# Reading a nanobody interface on barrier to autointegration factor

An arginine projects from a helix of the target, barrier to autointegration factor from *Panagrellus redivivus*, and meets the starting nanobody's CDR2 loop. Nearby lie exposed leucines and isoleucines and a loop carrying a lysine.

Target sequence: MGEKSVLALPGIGIAYGLRLIGDGYSKAYVLFGKFLILRQDKTQFILWLKQRFGISIYHATNTANCFKEWADQYM

Starting nanobody: QVQLQESGGGLVQAGGSLRLSCAASGNTDSIDRTGWYRQAPGKERELVASIYSDGYINYADSVKGRFTISRDNAKNTVYLQMNSLKPEDTAVYYCAALTYDYSADYYSDDNVKRYWGQGTQVTVSS

All structures and binding effects here come from computation, not measurement. Each design is compared with its parent, the best design so far. Residues belong to the nanobody unless marked as the target's.

## CDR1 against the helix

With tyrosine in place of both Arg33 and Asp105, the variant shows better predicted binding and becomes the parent. In CDR1, Arg33 forms a salt bridge with target Asp23 and a hydrogen bond to the backbone of target Gly22. Tyr33 instead lies against target Arg19 and Gly22, while framework Leu47 meets target Asp23. A flat ring plausibly suits the surface a glycine leaves open. Position 105 in CDR3 makes no lasting contact either way, though neither mutation is tested alone.

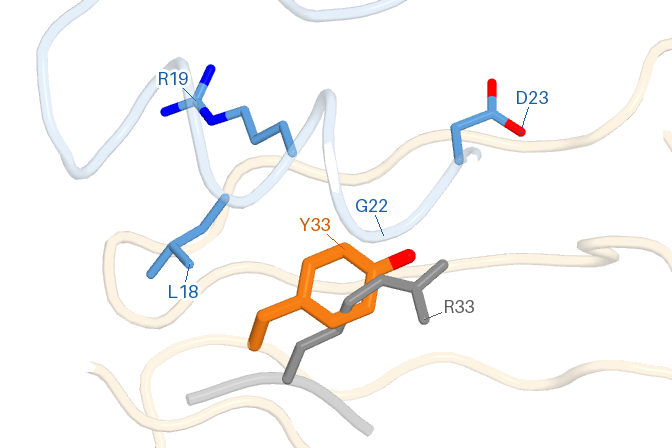
Tyrosine (orange) in place of Arg33 (gray), with target Leu18, Arg19, Gly22 and Asp23 in blue. In every panel, a dashed line is a polar contact in that particular model; the description keeps to bonds found in a majority of the models.

## The tyrosines of CDR3 and CDR2

With proline in place of Tyr100 and glutamate in place of Asp109, binding should weaken sharply. In the parent, Tyr100 covers target Leu7 and Ile14, while Asp109 hydrogen bonds to target Ser5 and pairs with target Lys27. The variant cannot be placed reliably, so the cause is a guess: proline removes the aromatic ring and constrains the loop, and glutamate may overreach its partners.

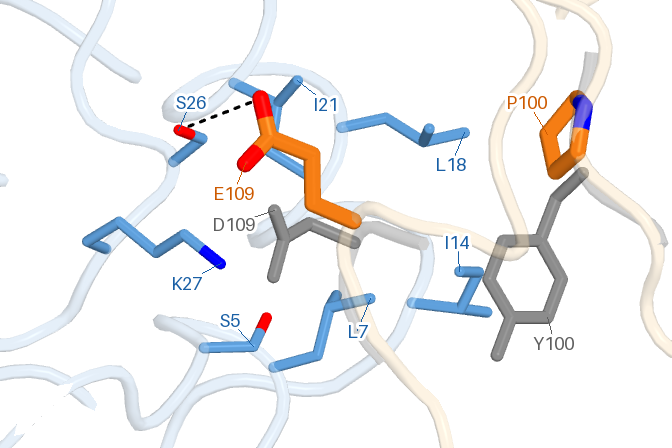
Proline in place of Tyr100 and glutamate in place of Asp109, near target Ser5, Leu7, Ile14 and Lys27.

The predicted effect of phenylalanine in place of Tyr102 is detrimental. Both rings rest on target Ile14, and the contact that disappears is elsewhere, between Asn58 and target Arg52. The hydroxyl seems to matter, but the contacts do not show why.

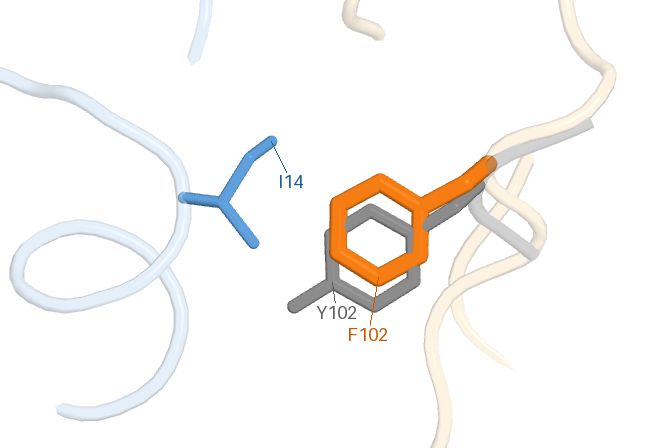
Phenylalanine in place of Tyr102, beside target Ile14.

Put phenylalanine in place of Tyr52 and leucine in place of Tyr100, and predicted binding is greatly diminished. The parent's Tyr52 sits against target Ala15 and Leu18, and Tyr100 against target Leu7 and Ile14. No dependable complex emerges. Leucine may be too small to do Tyr100's job, though the mutations cannot be separated.

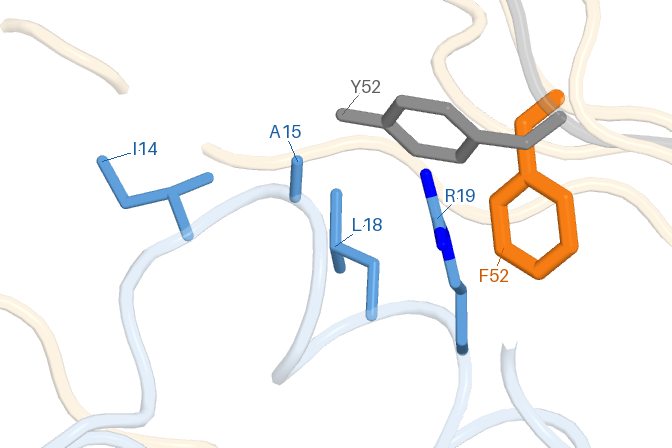
Phenylalanine in place of Tyr52, with target Ile14, Ala15, Leu18 and Arg19.

The design with phenylalanine in place of Tyr52 and aspartate in place of Ser108 shows poorer predicted binding. Phe52 keeps target Leu18 but loses target Ala15. Asp108, like the serine, only grazes target Ser5 and Leu7, yet neighbouring Asp109 loses its side-chain hydrogen bond to target Ser5 and its packing against target Ile21 and Ser26. Adding an acid to this already acidic stretch may disturb the loop.

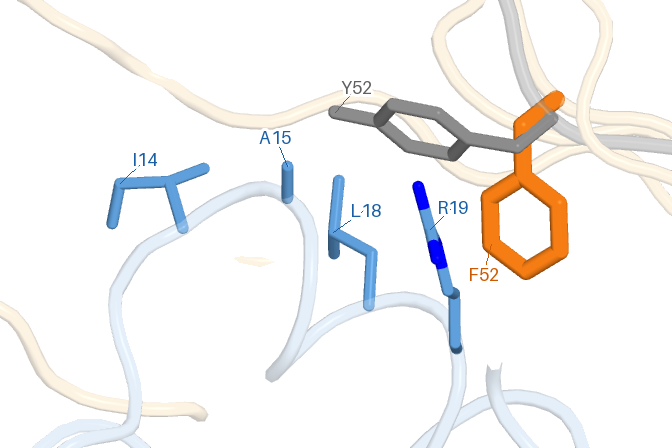
Phenylalanine in place of Tyr52, facing target Ala15, Leu18 and Arg19.

## Polar positions around the site

With aspartate in place of Asn58 and arginine in place of Ser108, binding should weaken greatly. The parent's Asn58 in CDR2 touches target Arg52, so an acid looks sensible there, while Ser108 skims target Ser5 and Leu7. Arginine might crowd that edge, but the variant's placement is too uncertain to tell.

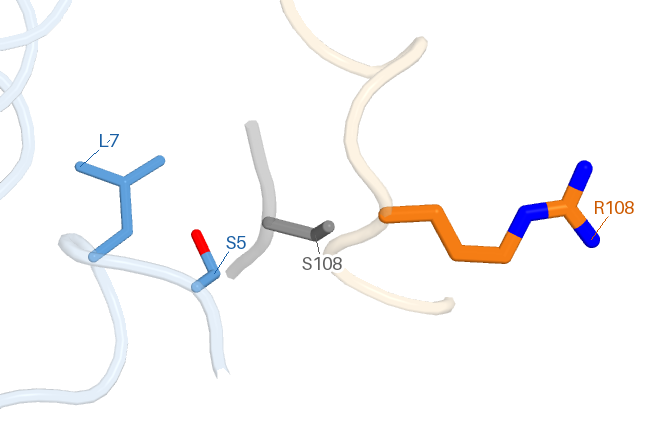
Arginine in place of Ser108, overlaid on the parent's pose near target Ser5 and Leu7.

The computed effect of glycine in place of Arg114 is strongly detrimental. This CDR3 arginine hydrogen bonds to the backbone of target Ile21, whereas glycine holds no contact. Elsewhere, Tyr56 loses its hydrogen bond to the backbone of target Arg52, and Asp109 its side-chain bond to target Ser5. The arginine therefore probably helps seat the wider interface, and glycine's flexibility may add to the cost.

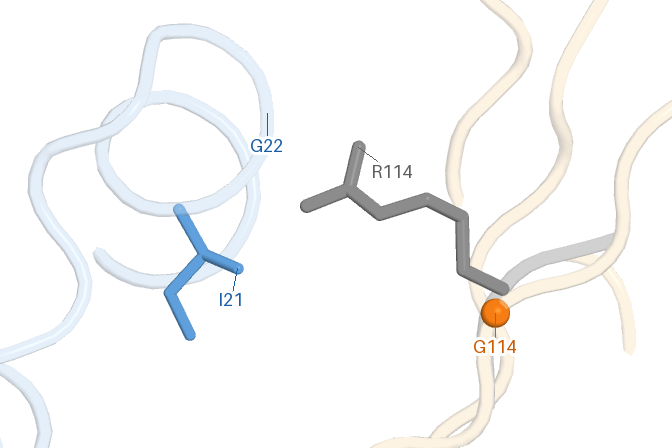
Glycine in place of Arg114, with target Ile21 and Gly22.

## The hydrophobic face of the helix

Put valine in place of Thr28 and leucine in place of Tyr52, and predicted binding is enhanced, so both pass into the parent. Position 28 in CDR1 has no stable target contact before or after. Leu52 keeps target Ala15 and trades target Leu18 for target Arg19, while Leu98 in CDR3 takes up target Leu18. The smaller side chain may let the loops settle differently around the helix, although an indirect contribution from Val28 remains possible.

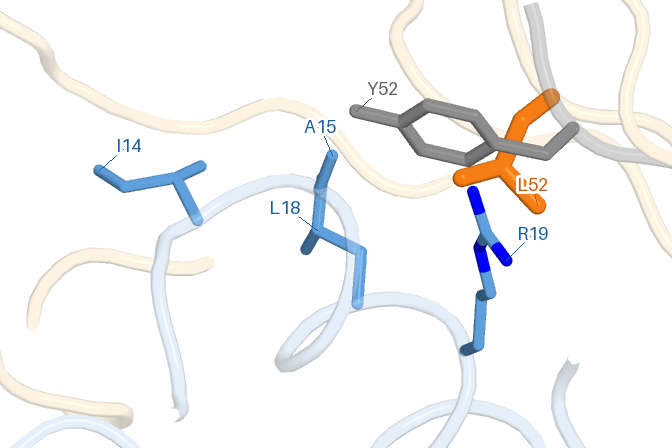
Leucine in place of Tyr52, with target Ile14, Ala15, Leu18 and Arg19.

The variant with glycine in place of Asp32 and serine in place of Asn58 shows poorer predicted binding. Asp32 in CDR1 leans on target Leu18, which glycine scarcely reaches. Ser58 gains a hydrogen bond to the backbone of target Arg52, a residue Asn58 only brushes in this parent. That bond and some new packing by Tyr33 and Leu98 apparently do not compensate, perhaps because glycine loosens CDR1.

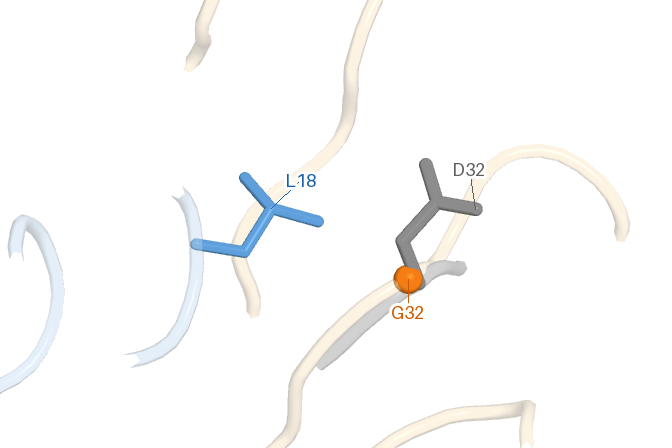
Glycine in place of Asp32, beside target Leu18.

With tryptophan in place of both Asp32 and Tyr107, binding should weaken severely. Asp32 meets target Leu18, and Tyr107 in CDR3 meets target Leu7 and Ile14. Large rings might seem to suit such greasy partners, but no trustworthy bound arrangement results. One or both may simply be too bulky.

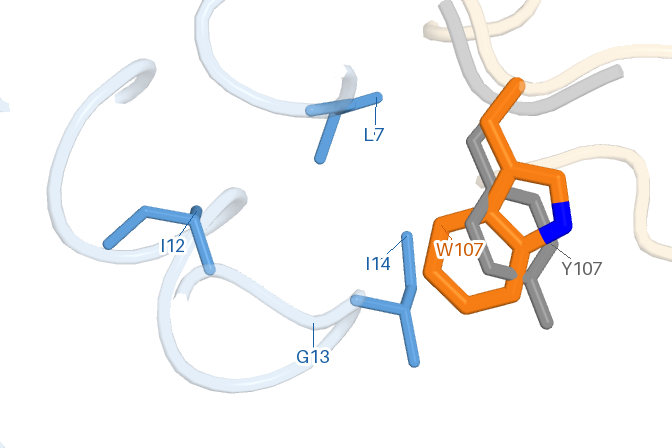
Tryptophan in place of Tyr107, with target Leu7, Ile12, Gly13 and Ile14.

The predicted effect of serine in place of Val112 and asparagine in place of Arg114 is strongly detrimental. In the parent, Val112 rests against target Leu18 and Arg114 reaches the backbone of target Ile21. The variant's contacts cannot be read with confidence, but serine offers less hydrophobic surface and asparagine has less reach. The result agrees with the earlier cost of removing Arg114 alone.

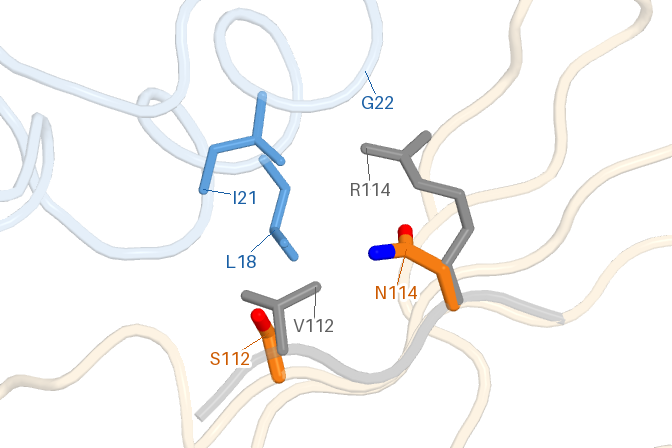
Serine in place of Val112 and asparagine in place of Arg114, overlaid on the parent's pose near target Leu18, Ile21 and Gly22.

## The CDR2 and CDR3 flanks

Put leucine in place of Tyr56 and serine in place of Asn58, and predicted binding is diminished. Tyr56 spans target Arg19, Phe53 and Gly54 and hydrogen bonds to the backbone of the latter two. Leu56 engages only target Arg19, which also loses its salt bridge to Asp54. Ser58 again bonds to the backbone of target Arg52, but this seems a poor exchange for tyrosine's reach and hydroxyl.

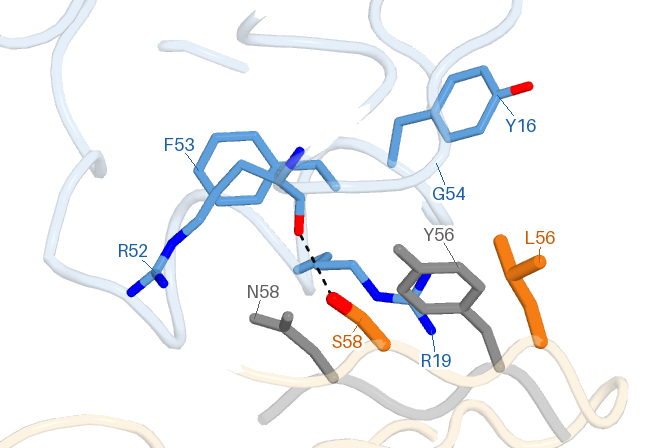
Leucine in place of Tyr56 and serine in place of Asn58, with target Arg19, Arg52, Phe53 and Gly54.

The design with phenylalanine in place of both Tyr102 and Tyr107 shows poorer predicted binding. Both rings stay on target Ile14, but position 107 loses target Leu7 and Leu52 loses target Ala15. Since Phe102 alone is unfavorable in an earlier parent, this says little about the hydroxyl of Tyr107.

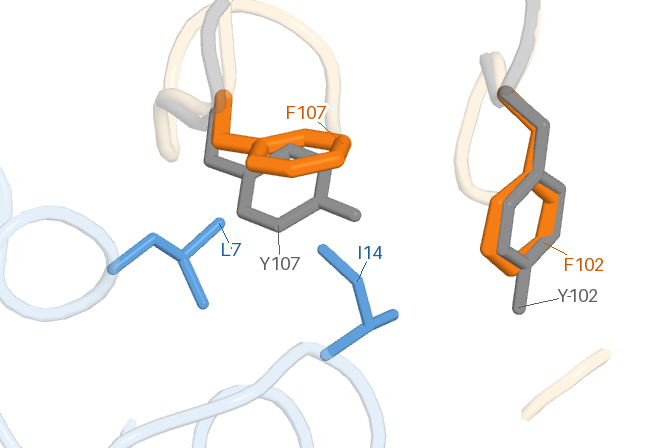
Phenylalanine in place of Tyr102 and Tyr107, with target Leu7 and Ile14.

With tyrosine in place of Ser108 and asparagine in place of Asp110, binding should weaken. Despite its size, Tyr108 still only skims target Ser5 and Leu7. Asp110 forms a salt bridge with target Lys27, whereas neutral Asn110 has no persistent partner. The lost charge is the likelier cause, though it is not isolated.

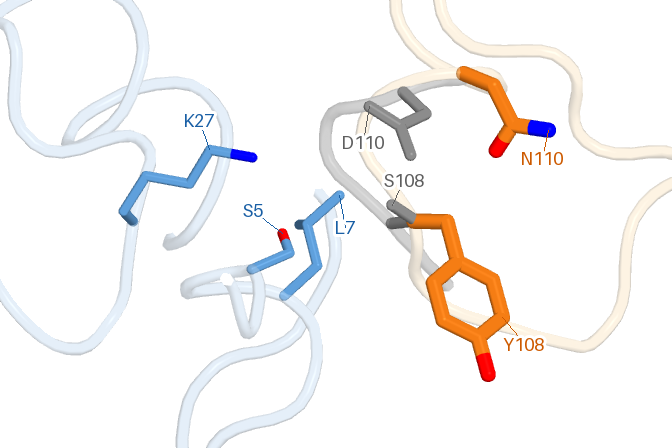
Tyrosine in place of Ser108 and asparagine in place of Asp110, with target Ser5, Leu7 and Lys27.

The computed effect of phenylalanine in place of Leu52 and leucine in place of Tyr100 is strongly detrimental. The parent uses Leu52 against target Ala15 and Arg19, and Tyr100 against target Leu7 and Ile14. As before, this pair yields no reliable complex. Every design lacking Tyr100 fares badly, which suggests its ring matters, although each carries another mutation.

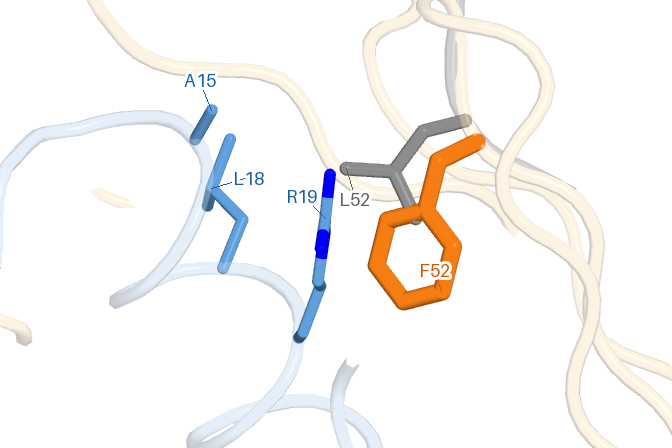
Phenylalanine in place of Leu52, with target Ala15, Leu18 and Arg19.

Put glycine in place of Asn58, and predicted binding is enhanced, so the mutation is kept. Asn58 hardly reaches target Arg52, and glycine makes no lasting contact. Val112 gains target Ile21, but Leu52 loses target Ala15, Tyr107 loses target Leu7, and Tyr56 gives up its hydrogen bond to target Gly54. These contacts do not explain the gain; glycine may relieve some local strain.

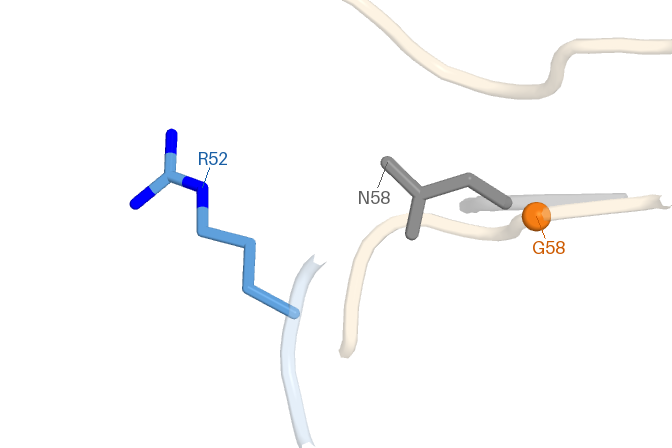
Glycine in place of Asn58, near target Arg52.

## The whole interface

The best design carries Val28, Tyr33, Leu52, Gly58 and Tyr105. It is predicted to bind far better than the starting nanobody, with a confidently modelled interface.

Final nanobody: QVQLQESGGGLVQAGGSLRLSCAASGNVDSIDYTGWYRQAPGKERELVASILSDGYIGYADSVKGRFTISRDNAKNTVYLQMNSLKPEDTAVYYCAALTYDYSAYYYSDDNVKRYWGQGTQVTVSS

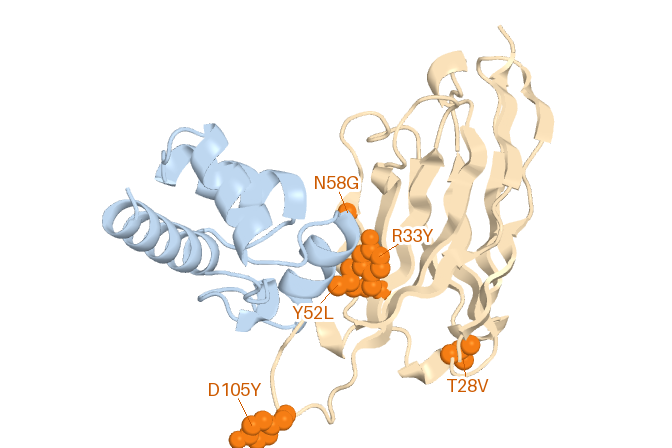
The final complex, with the target pale blue, the nanobody pale orange and side chains that differ from the start as orange spheres.

The predictions favor tyrosines at 100, 102 and 107 around target Ile14, with Tyr100 also covering target Leu7, and aliphatic Leu98 and Val112 against target Leu18 and Ile21. Around target Arg19 they favor compact Leu52, acidic Asp54 and the long reach of Tyr56, with Tyr33 over nearby target Gly22. The preferred polar anchors are Asp109 and Asp110 at target Lys27 and Arg114 at the backbone of target Ile21, while position 58 does well without a side chain.

Single mutations support Tyr102, Arg114 and Gly58; the other preferences rest on paired mutations or contacts alone. On that evidence, the predictions argue against shortening Arg114, replacing the contacting CDR3 tyrosines or Tyr56, altering the acids at 109 and 110, putting glycine or tryptophan at 32, or adding bulk or charge at 108.